Side-chain changes in a nanobody against S-adenosylmethionine decarboxylase proenzyme

A phenylalanine projecting from a helix, with glutamates and lysines nearby and a short strand alongside, was the most distinctive residue of the site. The target was S-adenosylmethionine decarboxylase proenzyme from the Parcubacteria group, possibly a single domain of it.

Target sequence: MKKKFTKTHHIIFDAFDCNKKFLNDEKFILEILFEIPKIIKMRILSGPNLVRDYDKINPGITGFAIIDKSHISIHTFVKTREIYIDVFSCQKFDYQKIKKYLFSKLKVKPEKVETLEIKYPWEK

Starting nanobody: QVQLQESGGGLVQAGGSLRLSCAASGTLFDILYMGWYRQAPGKEREFVAAILGGGLPIYADSVKGRFTISRDNAKNTVYLQMNSLKPEDTAVYYCAVLVKDGRTGEFFQYWGQGTQVTVSS

In silico complex, binder last:
């Protein structure tokens, strides 16, 4: 057998020095969670849902959506101006379209972004 | 606690129209979005449309241009006007809302019981 494991696709988009108002805005986070599935042509199956972290030191928002055999997660840290976005799927999706949208939506410069396509050891 | 009441489903011929409504009631809450999902027999439940608290409508590609979502904020009621209906639109339609509890600040998603829409060819 050539394949023993499910082929998965996972992009990380972490941005820094973000606008604090965006990171603390529940509607802004929801817009991203609704828009990414449209960009990658996947249906939303559950959510989006949010949880607010009321940590006095570094409050933020966690958002999550279940999409076609996949999920999207977002975490924000308002005082340190960070956002962490994960898109994971068992189906291939266009990484470049997601990155382009997020750069435009967050209004962040490339040098303030760490983005990564996760490669698993069995995908040589 | 939030309770949802859907109405407006039924049987309609292809090309016809239906209007769904969903009223939210309960304790003090801030509605972040109201919307609709649907589930056909043997298929996954899928997003149809939502309207965010500021009035921004969002549609699944499969219904855009045929369905219109609107909201009456005074009644906490969302409406889905479904035009140019196709047999593929046959499903149980579920109202869904995301609320922020006014007392605790916690977020909750609530679902209605569902209303059947059947589009005959």
């Amino acid at each position: 057998m050539k394949k023993k494991f499910t082929k998965t696709h996972h992009i990380i988009f972490d941005a820094f020095d973000c606008n604090k108002k965006f990171l603390n805005d529940e509607k802004f986070i929801l817009e991203i969670l609704f828009e990414i599935p449209k960009i990658i042509k996947m249906r939303i199956l559950s959510g989006p849902n949010l949880v607010r972290d009321y940590d006095k030191i570094n409050p933020g928002i966690t958002g999550f959506a279940i999409i076609d055999k996949s999920h999207i997660s977002i975490h924000t840290f308002v005082k340190t101006r960070e956002i962490y976005i994960d898109v994971f799927s068992c189906q291939k999706f266009d990484y470049q379209k997601i990155k382009k949208y997020l750069f435009s939506k967050l209004k962040v410069k490339p040098e303030k972004v760490e983005t990564l396509e996760i490669k698993y050891p069995w995908e040589k | 606690q939030v309770q949802l009441q859907e109405s407006g489903g039924g049987l309609v011929q292809a090309g016809g129209s239906l209007r769904l409504s969903c009223a939210a009631s309960g304790t003090l809450f801030d509605i972040l979005y109201m919307g609709w999902y649907r589930q056909a027999p043997g298929k996954e439940r899928e997003f149809v449309a939502a309207i965010l608290g500021g009035g921004l409508p969002i549609y699944a590609d499969s219904v855009k241009g045929r369905f219109t979502i609107s909201r009456d904020n005074a009644k906490n009621t969302v409406y889905l006007q479904m035009n140019s209906l196709k047999p593929e639109d046959t499903a149980v339609y579920y109202c869904a809302v995301l609320v922020k509890d006014g007392r605790t600040g916690e977020f909750f998603q609530y679902w209605g019981q569902g209303t059947q829409v059947t589009v005959s060819s």

Structures and binding changes alike came from a prediction model's assessment of the interface, not from experiments. Numbering ran sequentially along each chain, without an antibody scheme. Each round modified the best design so far, called the reference, and was compared with it.

At the start, the binder's Y33, F47, A50, L52 and I58 surrounded that phenylalanine, target F34. The binder's framework met the target loop from R43 to G47, while CDR3 reached target E26 and the strand from N49 to R52.

Round 1 made the change I58Y in CDR2, and predicted binding was improved. Both the isoleucine and the tyrosine rested against target F34, so no new partner accounted for the gain. The broader aromatic side chain may have fitted the phenylalanine better. This design became the reference.

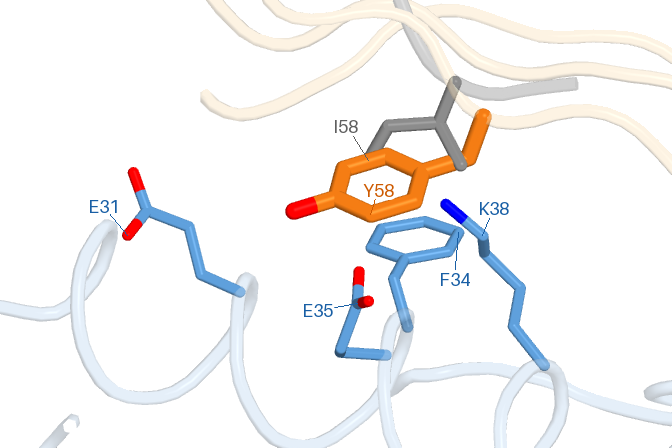
I58Y beside target E31, F34, E35 and K38, with the old side chain in gray, the new one in orange and target residues in blue. Each close-up shows one of several predicted models, with close polar atoms joined by dashes; the discussion ignores those that don't recur across predictions.

Round 2 combined A50V/L56W/F107W and scored far below the reference. Binder A50 had touched target F34, binder L56 had lain against target E31, and binder F107 had covered target E26 and L50 to R52. The variant could not be placed reliably on the target, leaving no new contacts to interpret. Every change added bulk, which suggested crowding, but none could be singled out. All were dropped.

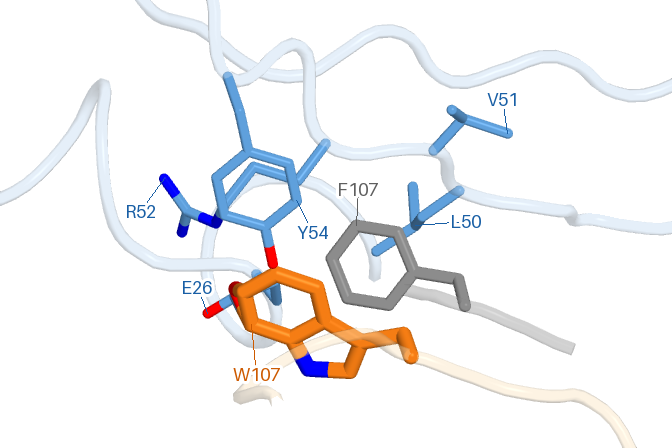
F107W with target E26, L50, V51, R52 and Y54.

With L32I/Y58Q, round 3 ranked far lower and was discarded. In CDR1, L32 had leaned on target E26 and L30, which the isoleucine only grazed. Binder Q58 stayed against target F34 and formed a hydrogen bond to target K38, while CDR3 lost the contacts of L98 with target L50 and of F107 with target R52. The new bond apparently could not offset looser packing, though either change might have been responsible.

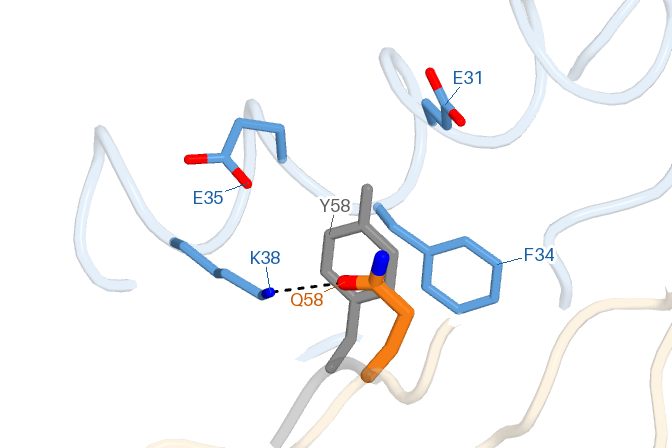
Y58Q with target E31, F34, E35 and K38.

Round 4 introduced E106Q/Q109M in CDR3 and was predicted to strengthen binding. Binder E106 had touched target Y54 and made a backbone hydrogen bond with it; the glutamine bonded to the backbone of target R52 instead. Binder Q109 had hydrogen-bonded to target N49, whereas the methionine settled against target G47, where the lack of a side chain could leave room for a flexible nonpolar group. Binder L98 lost contact with target L50. The two changes were carried forward together, their separate shares unknown.

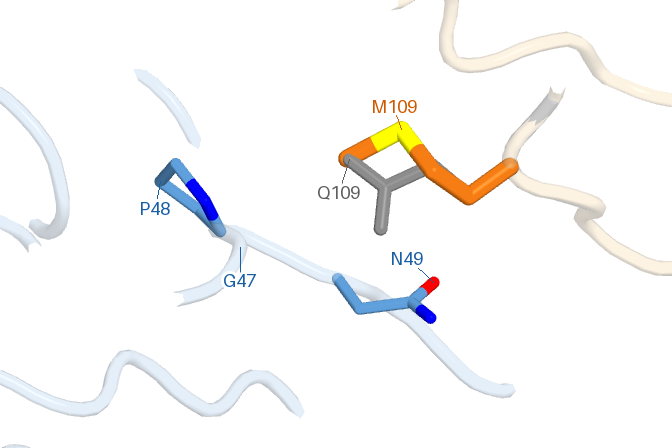
Q109M with target G47, P48 and N49.

Round 5, Y58I/M109Q, restored two starting residues and scored below the reference. In the reference, binder Y58 now touched target E35 as well as F34, but isoleucine reached only F34. Binder Q109 merely brushed target G47, P48 and N49 in place of the methionine's closer fit on G47. Thinner contact at either position could have explained the drop, and the reference stood.

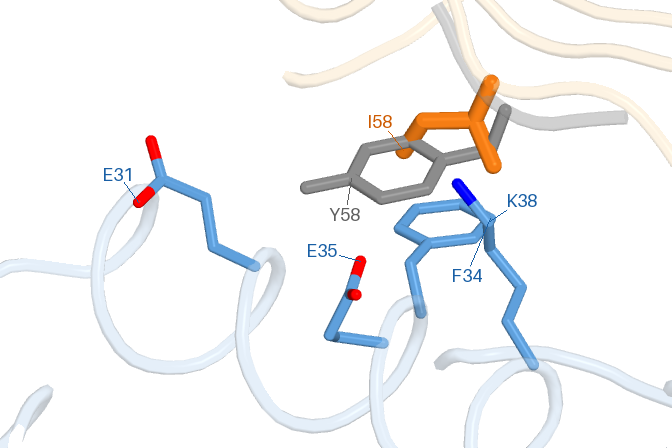
Y58I with target E31, F34, E35 and K38.

In round 6, Y58V/G105Y reduced predicted binding. The small valine kept target F34 but gave up target E35. Binder Y105 preserved the glycine's backbone hydrogen bond to target Y54 and added packing against that residue. The shortened side chain at binder position 58 seemed the likelier cause, although the pair did not isolate it. Neither change was kept.

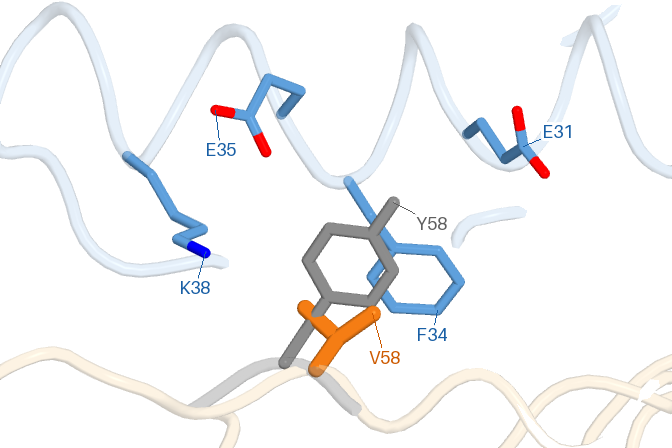
Y58V with target E31, F34, E35 and K38.

Round 7 tested L56R alone, and predicted binding was essentially unchanged. The CDR2 leucine had rested on target E31. Arginine exchanged that contact for a salt bridge with target E35, but also brought its positive charge near target K105. The attraction may have been cancelled by repulsion and lost packing. Leucine stayed in the reference.

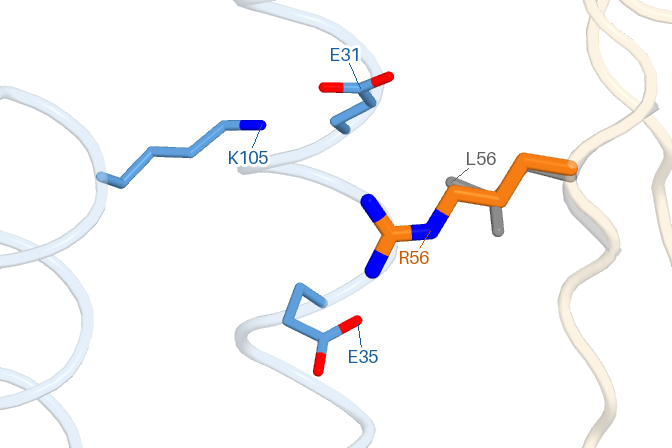
L56R with target E31, E35 and K105.

Round 8 put L98I/G105K/F107Y into CDR3 and ranked far lower. Binder residue 98 shifted from target L30 to N49, and the new lysine lay against target Y54 with the backbone bond intact. Binder Y107 hydrogen-bonded to target E26 and kept target L50, but no longer covered V51 and R52. Elsewhere, binder K100 lost its salt bridge to target E26 and moved away from target R52, binder Y33 lost its packing against target P48, and binder L32 gained target L50. Such scattered effects suggested a shifted interface that could not be traced to one change. The set was rejected.

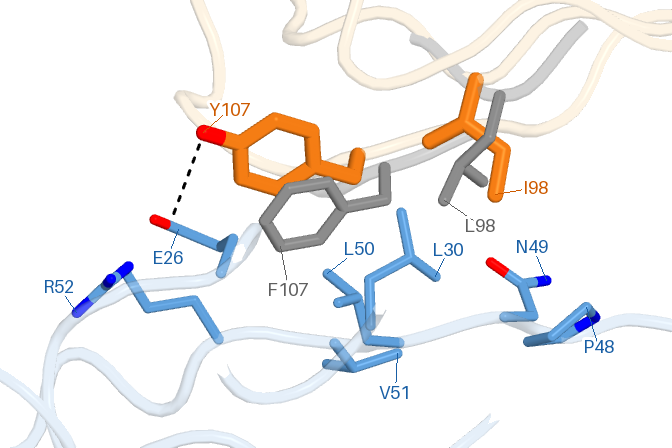
F107Y and L98I with target E26, L30 and P48 through R52.

The single change in round 9, Q106W, was predicted to weaken binding greatly. The glutamine's hydrogen bond to the backbone of target R52 disappeared, and the tryptophan found no lasting partner. Glutamate and glutamine had both engaged the target from this position, so a slender polar side chain probably suited the strand's edge better than a large rigid ring. Glutamine was retained.

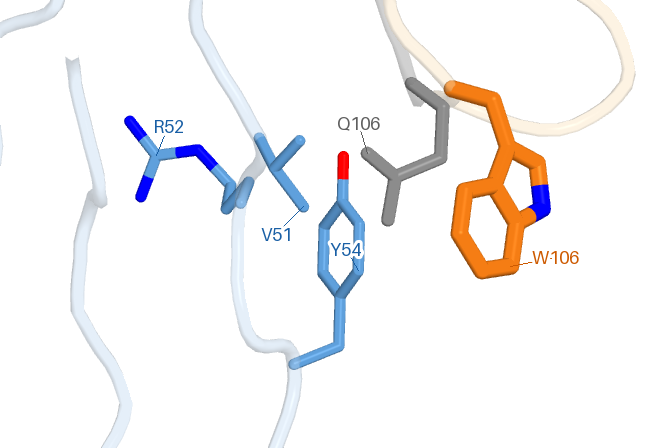
Q106W with target V51, R52 and Y54.

Round 10 brought together L56I/Y58F/L98T, and predicted binding was sharply reduced. Binder I56 hardly reached target E31, where the leucine had rested. Without the hydroxyl, binder F58 lay against target E31 and F34 instead of F34 and E35. Binder T98, smaller and more polar than leucine, let go of target L30 and held nothing else steadily. Packing was also lost between binder Y33 and target P48, and between binder F107 and target V51 and R52. Reduced nonpolar contact was a plausible cause, but the blame could not be divided, and nothing was carried forward.

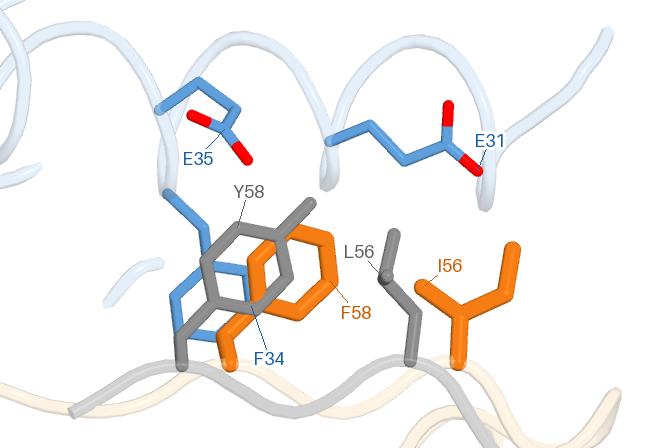
Y58F and L56I with target E31, F34 and E35.

Round 11, F107N, scored about level with the reference. The phenylalanine had spanned target E26, L50, V51 and R52, while asparagine touched only L50, which binder L98 now reached too. Perhaps that compensated, or perhaps the ring contributed less than its wide footprint implied. The reference kept its phenylalanine.

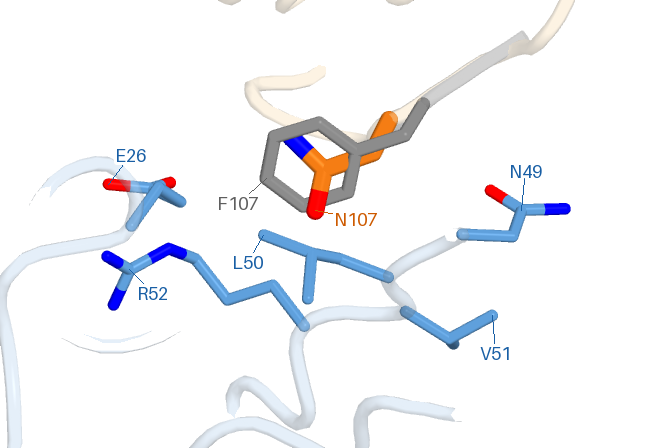
F107N with target E26 and N49 through R52.

Round 12 applied L56K/P57I/F107Y and ranked higher. Binder K56 kept the leucine's contact with target E31, as arginine had not, and added a salt bridge to target E35 despite lying near target K105. Binder position 57 had no stable contact before or after. Binder Y107 covered the same residues as the phenylalanine and added hydrogen bonds to target E26 and R52, while binder Y58 gained one to target E35. Adding polar bonds without giving up packing may have been the advantage. F107Y had also been part of the large drop in round 8, so it could not be credited alone. All three changes entered the reference.

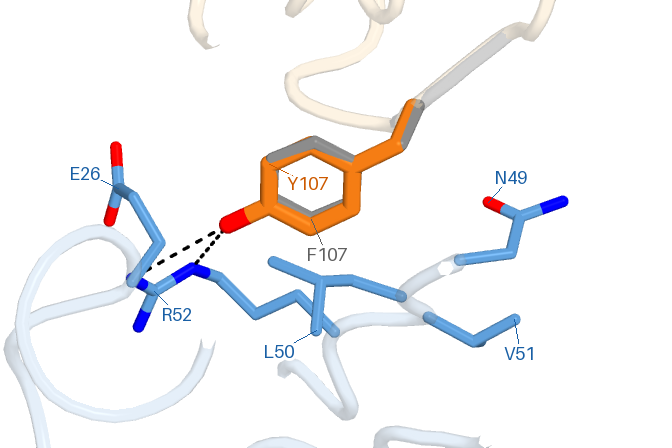
F107Y with target E26 and N49 through R52.

In round 13, the CDR2 change L52E was predicted to weaken binding. The leucine had sat against target F34; glutamate gave that up and placed a negative charge near target E31. Binder Y58 also lost its hydrogen bond to target E35. New packing by binder E46, Y58 and L98, on target R43, E31 and N49 respectively, did not make up the difference. An acid was probably a poor match between an aromatic ring and another acid, and leucine stayed.

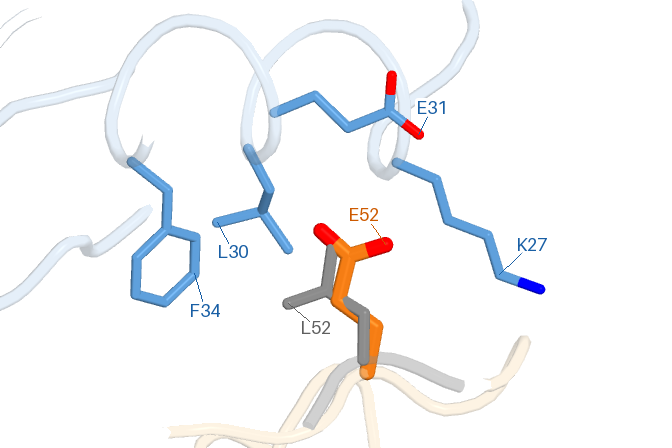
L52E with target K27, L30, E31 and F34.

Round 14 made the CDR1 change Y33F, which left predicted binding about the same. The ring still lay against target L30, F34 and P48, but the hydrogen bond to the backbone of P48 was gone. The hydroxyl therefore appeared dispensable at this largely nonpolar patch. The change was not adopted.

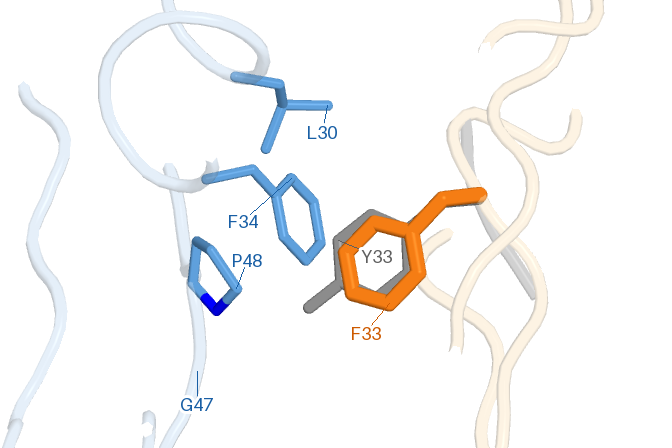
Y33F with target L30, F34, G47 and P48.

Round 15, G54N/I57K/M109L, ranked alongside the reference. Binder G54 had only skimmed target K27, whereas asparagine rested on it and hydrogen-bonded to target E31. Binder residue 57 still had no steady partner, and binder L109 made only glancing contact with target G47 to N49 in place of the methionine's fit on G47. In the framework, Y37 and E46 gained packing on target I44 and R43, and Y59 gained a backbone hydrogen bond with target K38. Gains and losses may have balanced, or each may have mattered little. The reference was kept.

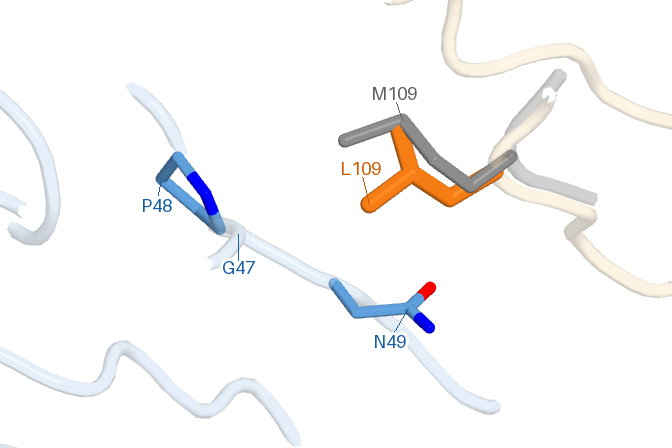
M109L with target G47, P48 and N49.

Round 16 tested Y58I on its own and scored below the reference. Isoleucine still met target F34 but lost the tyrosine's packing and hydrogen bond with target E35. This agreed with round 1, and suggested that tyrosine suited the helix by offering a ring to the phenylalanine and, in this design, a hydroxyl to the adjacent acid. Tyrosine remained.

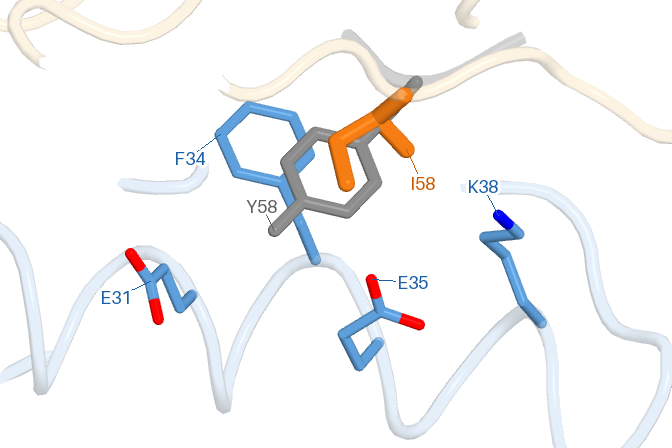
Y58I with target E31, F34, E35 and K38.

With G105K in round 17, predicted binding was roughly unchanged. The binder's lysine kept the glycine's backbone hydrogen bond to target Y54 and added packing there, while binder Q106 lost its bond to the backbone of target R52. That loss was tolerated here, hinting that the large drop with tryptophan in round 9 involved more than a missing bond. Glycine was kept.

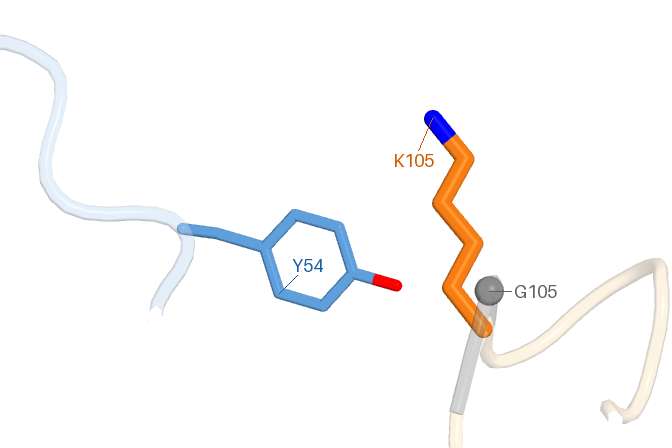
G105K with target Y54.

The best design overall was the one from round 12. It carried L56K/P57I/I58Y/E106Q/F107Y/Q109M, ranked far higher than the starting nanobody and had a confidently predicted interface.

Final nanobody: QVQLQESGGGLVQAGGSLRLSCAASGTLFDILYMGWYRQAPGKEREFVAAILGGGKIYYADSVKGRFTISRDNAKNTVYLQMNSLKPEDTAVYYCAVLVKDGRTGQYFMYWGQGTQVTVSS

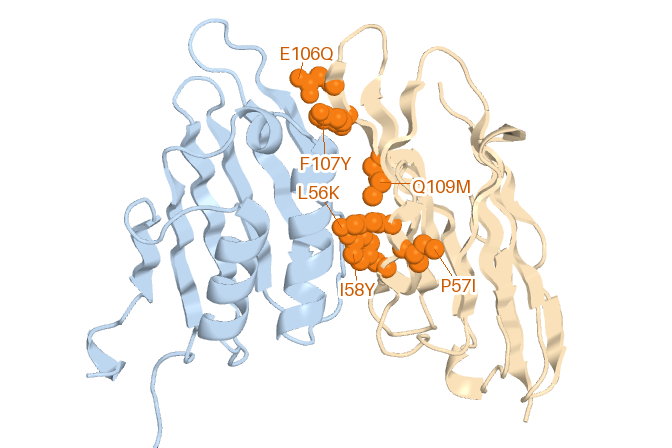
The whole final complex, with the target in pale blue, the binder in pale orange and the side chains that differ from the start as orange spheres.

Taken together, the predictions favored a binder that enclosed target F34 in nonpolar and aromatic side chains, here Y33, F47, A50, L52 and Y58. Single changes supported tyrosine over isoleucine at binder position 58 and leucine over glutamate at 52, while either tyrosine or phenylalanine served at 33. The binder's framework, never varied, held the target loop through salt bridges from E44 and E46 to target R43 and hydrogen bonds from F47 and Y37 to the backbone of target I44 and G47.

Around that core, the predictions favored side chains that could both pack and make polar bonds: lysine at binder position 56 toward target E31 and E35, and tyrosine at 107 toward target E26 and R52. They also favored glutamine at binder position 106 beside the strand and methionine at 109 over target G47. All four arrived in groups, so their individual value was less certain, and position 107 tolerated asparagine in place of phenylalanine.

The clearest things to avoid in the binder were an acid at 52, tryptophan at 106 and a shorter aliphatic residue at 58. Combinations that enlarged 50, 56 and 107 together, or replaced the leucines at 32 or 98 next to target L30, also ranked far lower. An extra hydrogen bond or salt bridge generally did not improve predicted binding when existing packing was given up for it.